# Changing a minibinder against a NUDIX hydrolase

The target is a NUDIX family hydrolase from *Oesophagostomum dentatum*, or possibly one domain of it.

Target sequence: MNTITAKNPERINGVYVIARLRSEGETYFVFNKQYRIPTGSWTLEFPGGVQEMGESSTEAGLRELKEETGYAAAAVLLSSSGRQTTMPSRLNDTARHVVAEIDGDAAINSFPKQHLDDAEMSKVVLIKESQLLSTIQSLEKELDIASNVYTFAIGYTMRNL

Starting minibinder: MELTVENARKILRRLYRASEPPNEAADLLQEVLDLLIEAAKNGDTEKFRRVFELAEAYDEAGGPVEIEEIEEILELAKS

Backbone model:
């Protein structure tokens, strides 16, 4: 969650990664289960973070994916253009979404390592594509679900109704 | 499964995905894989088979995999 500072806060350019992982004939989506001090709870989120100066949103997304999950993407399938907001009634930050493909069977992705100082505060979660919404509906009984994750799962499922 | 390095990697990857903490599991499982690759190169078929079958048994059990179980596999690979 972005924090509003006391002085003319800079607009924060965030990125989220919708990462599709293919492994042994199955397809998964990749998430982080992240402990968030402001809410005092674990939250299911897309990998992501703040875009650094000099990065494209694609570069930032792939860096954050690698840092937070250890997975190296094989391809970027698309990225959102323009500006998306998060909570414009309260925050002036923006976010972009990058869609990435991971070859889960590639040697580099056999035993991914997170590159976070506190790995205990973040865990990688793989959810099967075929059970995306139902799995999230089960998980929300015990943890918070980020709104963009839940909206993605609803939209993904609506295409099959 | 057939006793191949390719299949060993598949089994160890599945153990990784069933284990915590992930970074410790990754280091241990990479070492197991490296030792299996060496066993294959050296023609040490009996070591390869024993390690492979132990890893396969944990994979087939289907539940969470404890670090202690991965350490058991590694100890066998080192023996």
């Amino acid at each position: 969650m972005n924090t509003i500072t006391a002085k003319n806060p800079e607009r924060i350019n965030g990125v989220y990664v919708i990462a599709r992982l293919r492994s042994e004939g199955e397809t998964y989506f990749v998430f982080n289960k992240q402990y968030r001090i402001p809410t005092g709870s674990w939250t299911l989120e897309f990998p992501g973070g703040v875009q650094e100066m000099g990065e494209s949103s694609t570069e930032a997304g792939l860096r954050e994916l690698k840092e937070e999950t250890g997975y190296a993407a094989a391809a970027v399938l698309l990225s959102s253009s323009g500006r998306q907001t998060t909570m414009p009634s309260r925050l002036n930050d923006t976010a972009r979404h990058v869609v990435a493909e991971i070859d889960g069977d590639a040697a580099i992705n056999s035993f991914p390592k997170q590159h976070l100082d506190d790995a205990e505060m973040s865990k990688v979660v793989l959810i099967k594509e075929s059970q995306l919404l139902s799995t999230i509906q089960s998980l929300e009984k015990e943890l918070d679900i980020a709104s963009n994750v839940y909206t993605f799962a609803i939209g993904y499922t609506m295409r099959n109704l | 499964m057939e006793l191949t390095v390719e299949n060993a990697r598949k089994i160890l990857r599945r153990l990784y995905r069933a284990s915590e903490p992930p970074n410790e599991a990754a280091d241990l499982l990479q070492e197991v894989l490296d030792l299996l690759i060496e066993a294959a190169k050296n023609g040490d078929t009996e070591k390869f088979r024993r390690v492979f079958e132990l890893a396969e048994a944990y994979d087939e059990a289907g539940g969470p995999v404890e670090i202690e179980e991965i350490e058991e596999i590694l100890e066998l690979a080192k023996s």

Every structure and outcome here is a computed prediction, with no laboratory measurement behind it.

## 1. N23D

Is the N23D variant predicted to strengthen or weaken binding to the target?

Predicted to weaken it, so the starting design remains the parent, the best design so far. In the binder's second helix, N23 rests against target K113 and hydrogen bonds to the backbone of target Q114. Aspartate only grazes these residues and target A119. It has a similar shape but lacks the amide hydrogen donor, which may explain the lost bond.

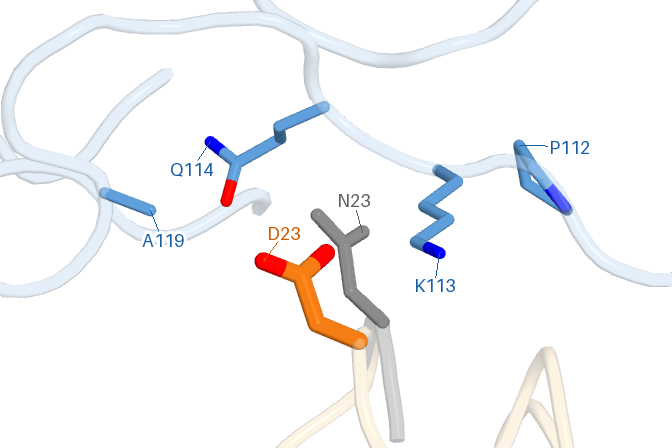
N23D beside target P112, K113, Q114 and A119, with the old side chain gray, the new one orange and target residues blue. Dashes in these pictures mark polar contacts in a single prediction; the text follows the consensus of the predictions, so the two can differ.

## 2. R49E

Does the R49E variant bind more tightly or more loosely than the parent?

Neither; it is predicted to bind about as well, and the parent stays. Position 49, in the binder's third helix, has no lasting contact with the target as either residue, which probably explains why reversing its charge matters so little.

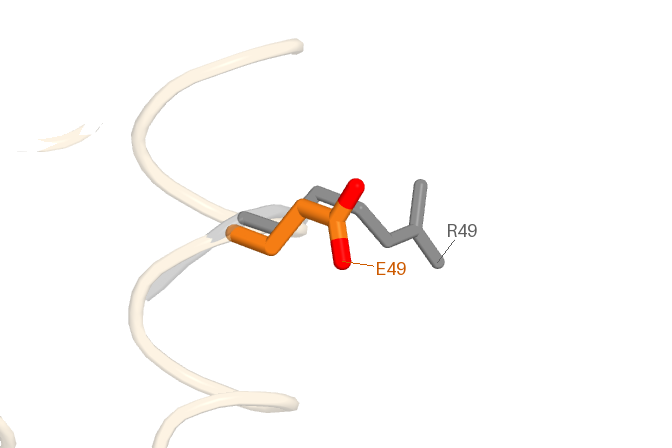
R49E, with no target residue near enough to draw.

## 3. R13Q

Does R13Q push the binder's affinity up or down?

Down, by prediction. R13, in the binder's first helix, forms salt bridges with target E24 and D105 and lies against S110. Glutamine still touches S110 and hydrogen bonds to the target backbone at G104 and N109, while binder R9 gains contact with S110. These neutral contacts apparently cannot replace a positive charge beside acidic residues. R13 is kept.

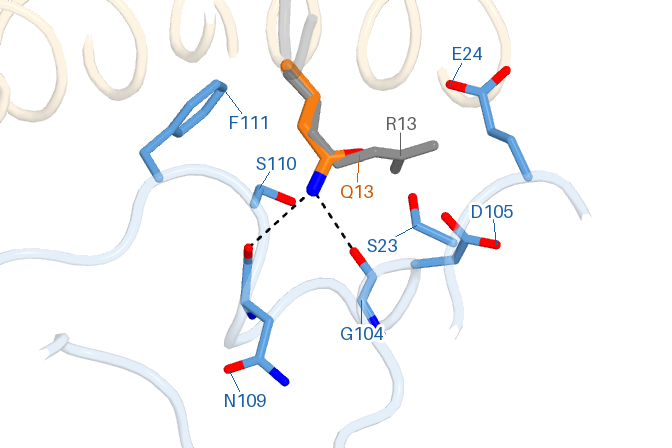
R13Q among target residues including E24, G104, D105, N109 and S110.

## 4. R17G

Is R17G predicted to strengthen or weaken binding?

Predicted to weaken it greatly. From the first helix, binder R17 hydrogen bonds to target S23 and the backbone of G104. Glycine reaches neither, and binder R13 and R14 also lose their salt bridges to target E24. The long arginine may help seat this whole stretch, and glycine may loosen the helix too. The parent stays.

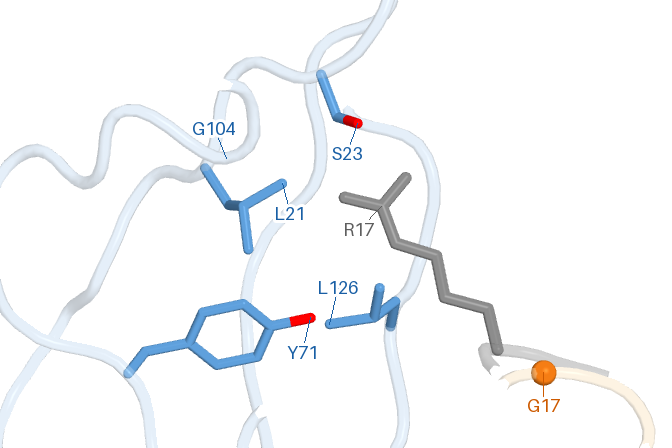
R17G near target L21, S23, Y71, G104 and L126.

## 5. L12V

Does the L12V variant bind more tightly or more loosely than the parent?

Far more loosely in the prediction, so it is dropped. Both leucine and valine meet target F111 from the binder's first helix, but in the variant, binder R9 loses its contacts with target A107 and S110. Valine is shorter and less suited to helices, so it may shift how this helix sits against the ring.

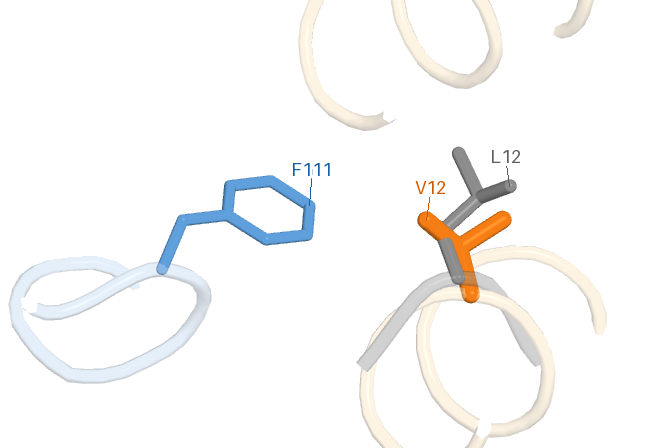
L12V beside target F111.

## 6. E20Y

Which way does E20Y move the affinity?

Neither way; predicted affinity is about level, and E20 stays. In the loop after the binder's first helix, E20 forms a salt bridge with target K123. Tyrosine leans against that lysine instead. An aromatic ring can lie along a lysine's hydrocarbon chain, so the exchange may be roughly even.

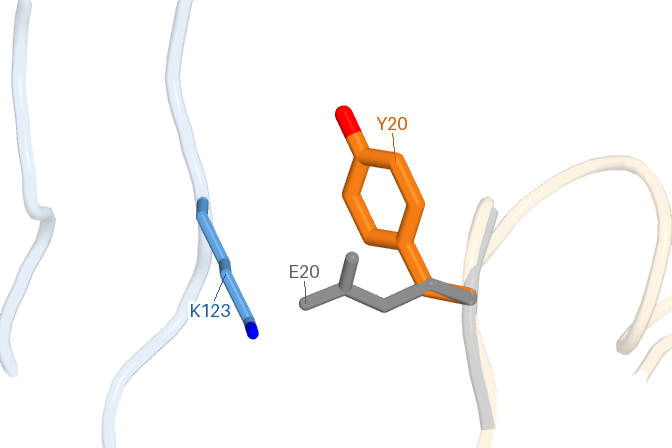
E20Y beside target K123.

## 7. K10L and A26T

Are K10L and A26T together predicted to strengthen or weaken binding?

Predicted to weaken it greatly, and neither is kept. In the first helix, binder K10 only brushes target E24, while leucine makes fuller contact. In the second, A26 nestles against target F111 and K113; threonine does too, adding hydrogen bonds to the backbone of F111 and P112.

Binder R9 trades its hydrogen bond with target S110 for one to the D105 backbone, and binder R13 gains bonds to target S23 and the G104 backbone. New bonds evidently do not guarantee a better fit. Threonine may crowd the site, but the two changes cannot be separated.

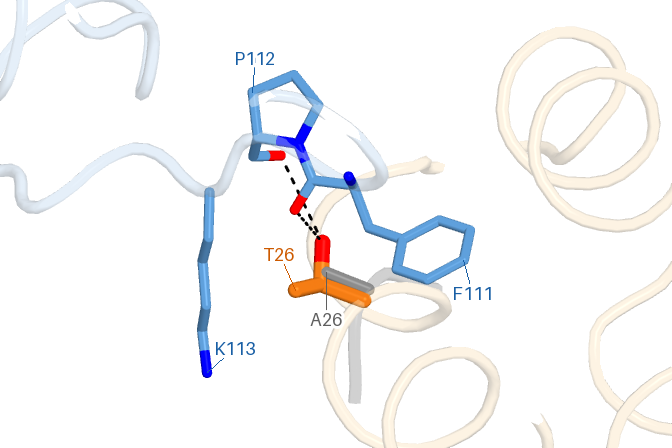
A26T beside target F111, P112 and K113.

## 8. P22F

Does the P22F variant bind more tightly or more loosely than the parent?

Neither; it is expected to bind about as well, and is set aside. Binder P22, in the loop, only skims target Q114, and phenylalanine finds no stable partner. Binder R13 gains some contact with target E24, but the added ring itself seems to offer nothing.

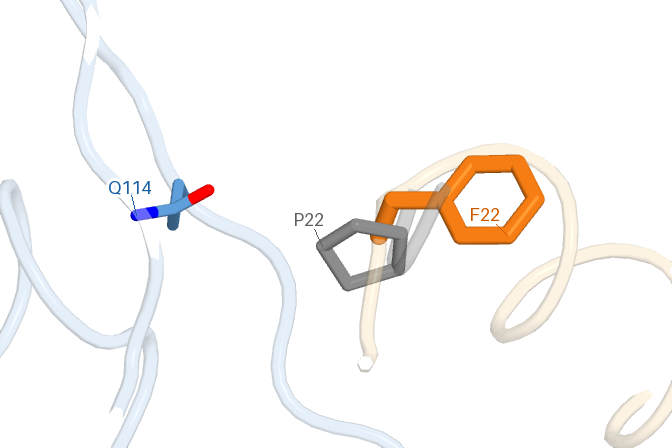
P22F near target Q114.

## 9. P21M and E72D

Do P21M and E72D together push affinity up or down?

Neither direction, the prediction suggests, so the parent stays. Binder positions 21, in the loop, and 72, in the fourth helix, lack persistent target contacts before and after. Elsewhere, binder N23 gains a hydrogen bond to target Q114 while binder A26 loses touch with target K113, shifts that may offset each other.

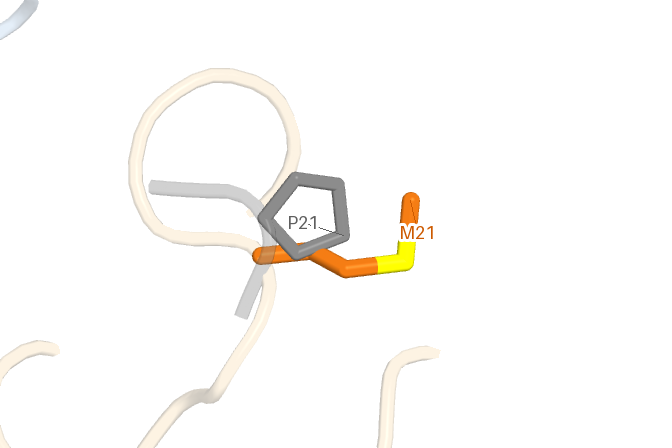
P21M, with no target residue in drawing range.

## 10. N23L

Is N23L predicted to strengthen or weaken binding?

Predicted to weaken it. Leucine keeps binder N23's contact with target K113, but its nonpolar side chain cannot hydrogen bond to the Q114 backbone. Binder L33 also parts from target F111. Filling the space seems insufficient here, and N23 is retained.

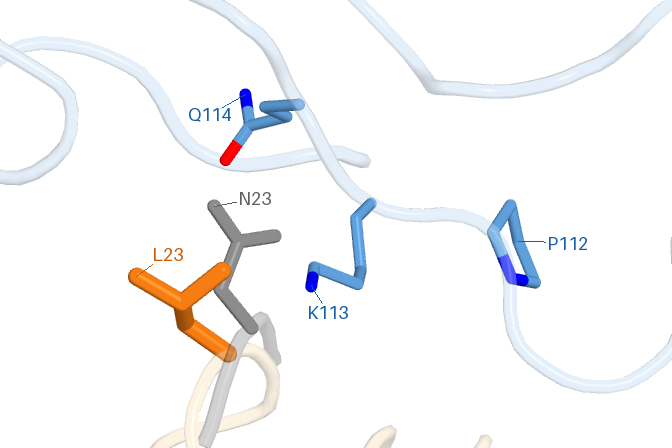
N23L beside target P112, K113 and Q114.

## 11. N23S

Does the N23S variant bind more tightly or more loosely than the parent?

More loosely, as modelled, and the parent stays. Serine is polar, yet it misses the target Q114 backbone and hardly reaches K113. Taken with aspartate and leucine, this suggests that binder position 23 needs both asparagine's reach and its hydrogen donor.

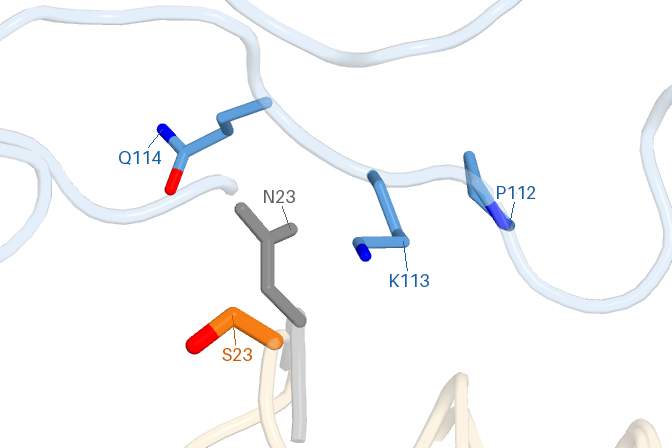
N23S near target P112, K113 and Q114.

## 12. Y16M and N23E

Do Y16M and N23E together raise or lower affinity?

They lower predicted affinity sharply and are discarded. Y16, in the binder's first helix, lies against target F111 and P112 and hydrogen bonds to the P112 backbone. Methionine keeps the nonpolar contacts but not the bond. Glutamate at binder position 23 gives up target K113 and Q114 and only grazes A119, and binder R9 loses target A107 and S110. Both changes remove a bond to the target backbone, so either or both could be responsible.

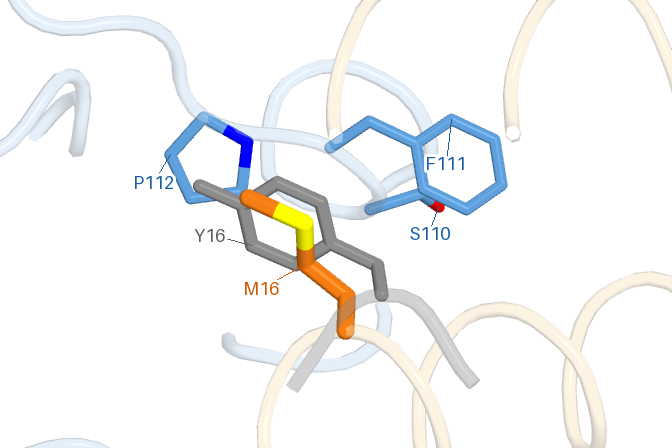
Y16M beside target S110, F111 and P112.

## 13. R14Y

Is R14Y predicted to strengthen or weaken binding?

Predicted to weaken it greatly, so R14 stays. This residue in the binder's first helix forms a salt bridge with target E24. Tyrosine touches and hydrogen bonds to E24 but carries no charge. Binder R9 keeps contact with target S110 without its hydrogen bond, while binder R13 and A26 pull back from target D105 and K113, respectively. The charge pair may help align the wider interface.

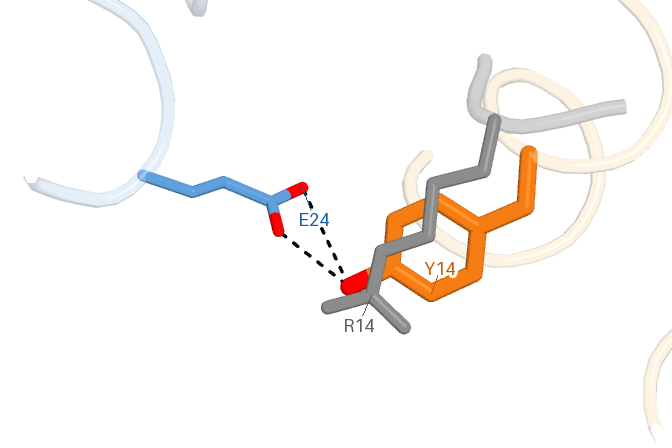
R14Y beside target E24.

## 14. Q30L

Does the Q30L variant bind more tightly or more loosely than the parent?

More loosely, by prediction, and it is not kept. Glutamine and leucine both rest against target F111 from the binder's second helix. A more hydrophobic residue might seem suited to that ring, and the local contacts do not explain the decline. The one visible loss lies elsewhere, in binder R9's hydrogen bond to target S110.

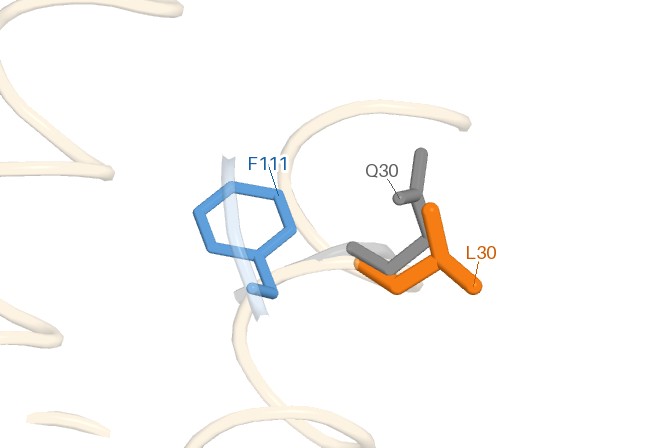
Q30L beside target F111.

## 15. P21M and A40E

Do P21M and A40E together push affinity up or down?

Up, in the prediction, and this variant becomes the parent. Neither binder position 21 in the loop nor position 40 in the second helix shows a lasting target contact, before or after. Binder N23 gains a hydrogen bond to target Q114, and binder A26 loses contact with target K113.

The same shifts appeared without benefit when P21M accompanied E72D, so they do not explain the gain. A40E may act indirectly, but neither change is tested alone.

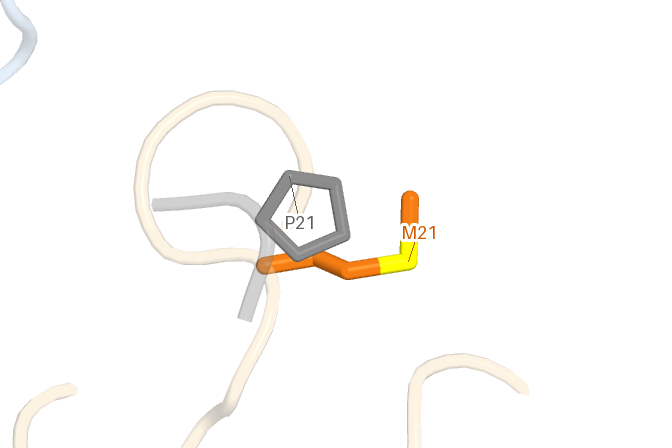
P21M, with no target residue close enough to show.

## 16. K10N and R17H

Are K10N and R17H together predicted to strengthen or weaken binding?

Predicted to weaken it, so the parent keeps both first-helix residues. Asparagine at binder position 10 meets target E24 more fully than lysine did. Histidine at 17 loses arginine's hydrogen bond to target S23 and only brushes Y71 and L126.

Binder R13 picks up target S23, S110 and the G104 backbone but loses some contact with D105, and binder R9 leaves target A107. Histidine's shorter reach is a plausible cause, consistent with R17G, though K10N may contribute.

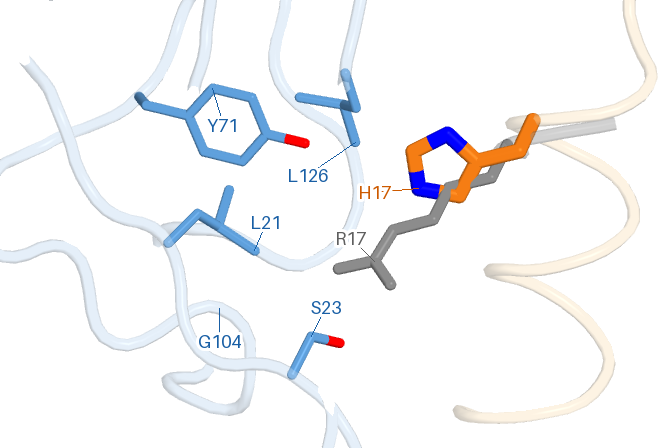
R17H near target L21, S23, Y71, G104 and L126.

## 17. P22E

Does the P22E variant bind more tightly or more loosely than the parent?

More tightly, as modelled, and it becomes the parent, carrying P21M and A40E along. In the binder's loop, proline has no steady partner, whereas glutamate forms a salt bridge with target K123. Since phenylalanine brought no gain here, the complementary charge probably matters more than simply removing proline.

Binder K10, R13 and R17 also gain contact with target E24, S110 and L126, respectively. Binder N23 and D27 give up some contact with target Q114 and K113.

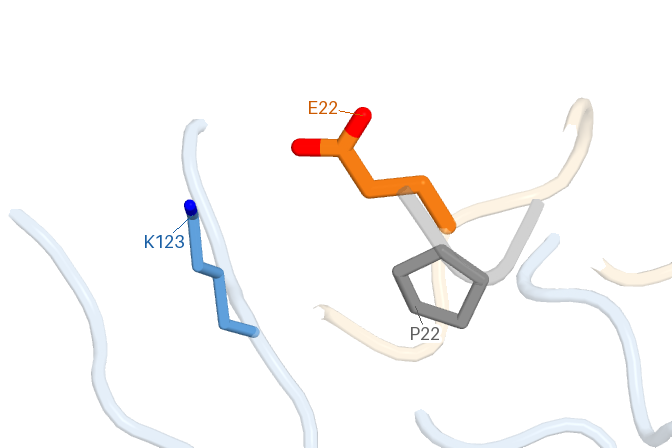
P22E beside target K123.

## 18. L33F

Which way does L33F move the affinity?

Neither way, by prediction, so L33 stays. Both side chains touch target F111 from the binder's second helix, suggesting room for either hydrophobic shape. Binder D27 regains closer contact with target K113, while binder M21 loses a contact it has in the current parent, with target Y71.

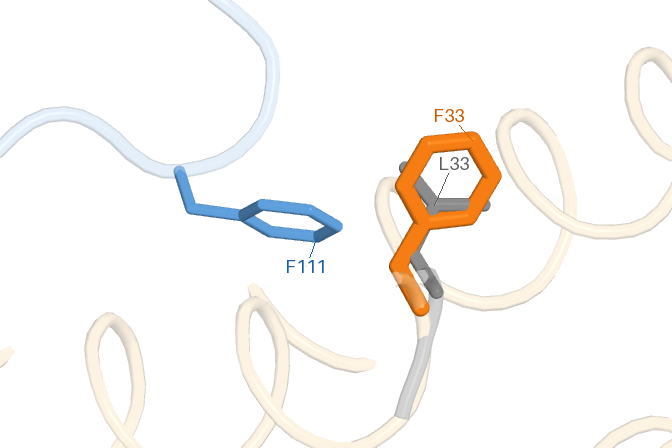
L33F beside target F111.

## 19. A26F

Is A26F predicted to strengthen or weaken binding?

Predicted to weaken it greatly, and the parent stays. Like alanine, phenylalanine contacts target F111 and K113 from the second helix, but nearby binder N23 loses its hydrogen bond to the target Q114 backbone. The ring may wedge the surfaces apart. A need for a small residue would also fit the decline in the variant containing A26T.

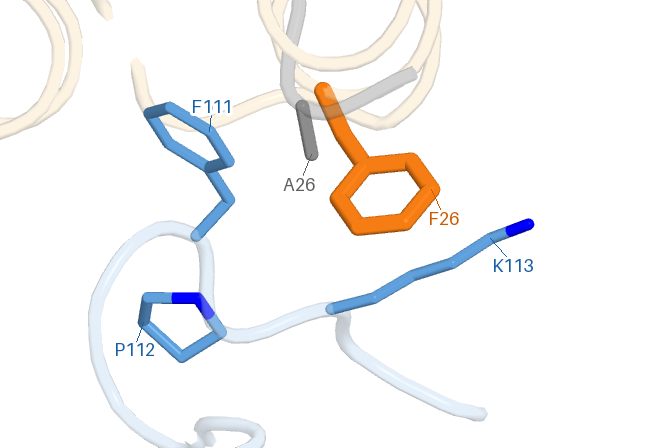
A26F beside target F111, P112 and K113.

## What this target wants

The best design carries P21M, P22E and A40E. It is predicted to bind far better than the start, and its interface is modelled with confidence.

Final minibinder: MELTVENARKILRRLYRASEMENEAADLLQEVLDLLIEAEKNGDTEKFRRVFELAEAYDEAGGPVEIEEIEEILELAKS

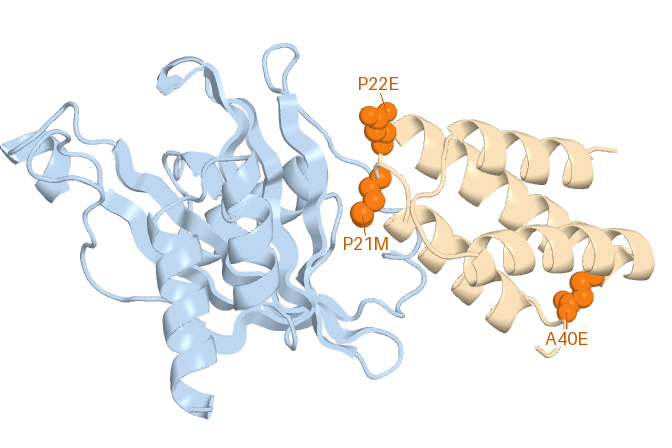
The final complex, with the target pale blue, the binder pale orange and side chains that differ from the start as orange spheres.

The predictions favor a close-fitting cradle around target F111, made from binder L12, Y16, A26, L29, Q30 and L33. They prefer leucine to valine at 12, small alanine at 26 and glutamine to leucine at 30, while 33 accepts leucine or phenylalanine. L29 is never varied, and Y16 changes only alongside another residue.

They also favor complementary charges. Binder R13 and R14 face target E24, with R13 also reaching D105. On the binder's acidic side, E22 and E20 pair with target K123, although tyrosine serves about as well at 20, and the untested D27 pairs with target K113.

Well-placed hydrogen bonds complete the modelled interface: binder R17 to target S23 and the G104 backbone, N23 to the Q114 backbone, Y16 to the P112 backbone, and R9 to S110. Binder M21 adds contact with target Y71 and V124, though its own contribution is unresolved.

The predictions argue against removing the charge at binder position 13 or 14, shortening R17 or L12, replacing N23, or adding bulk at 26.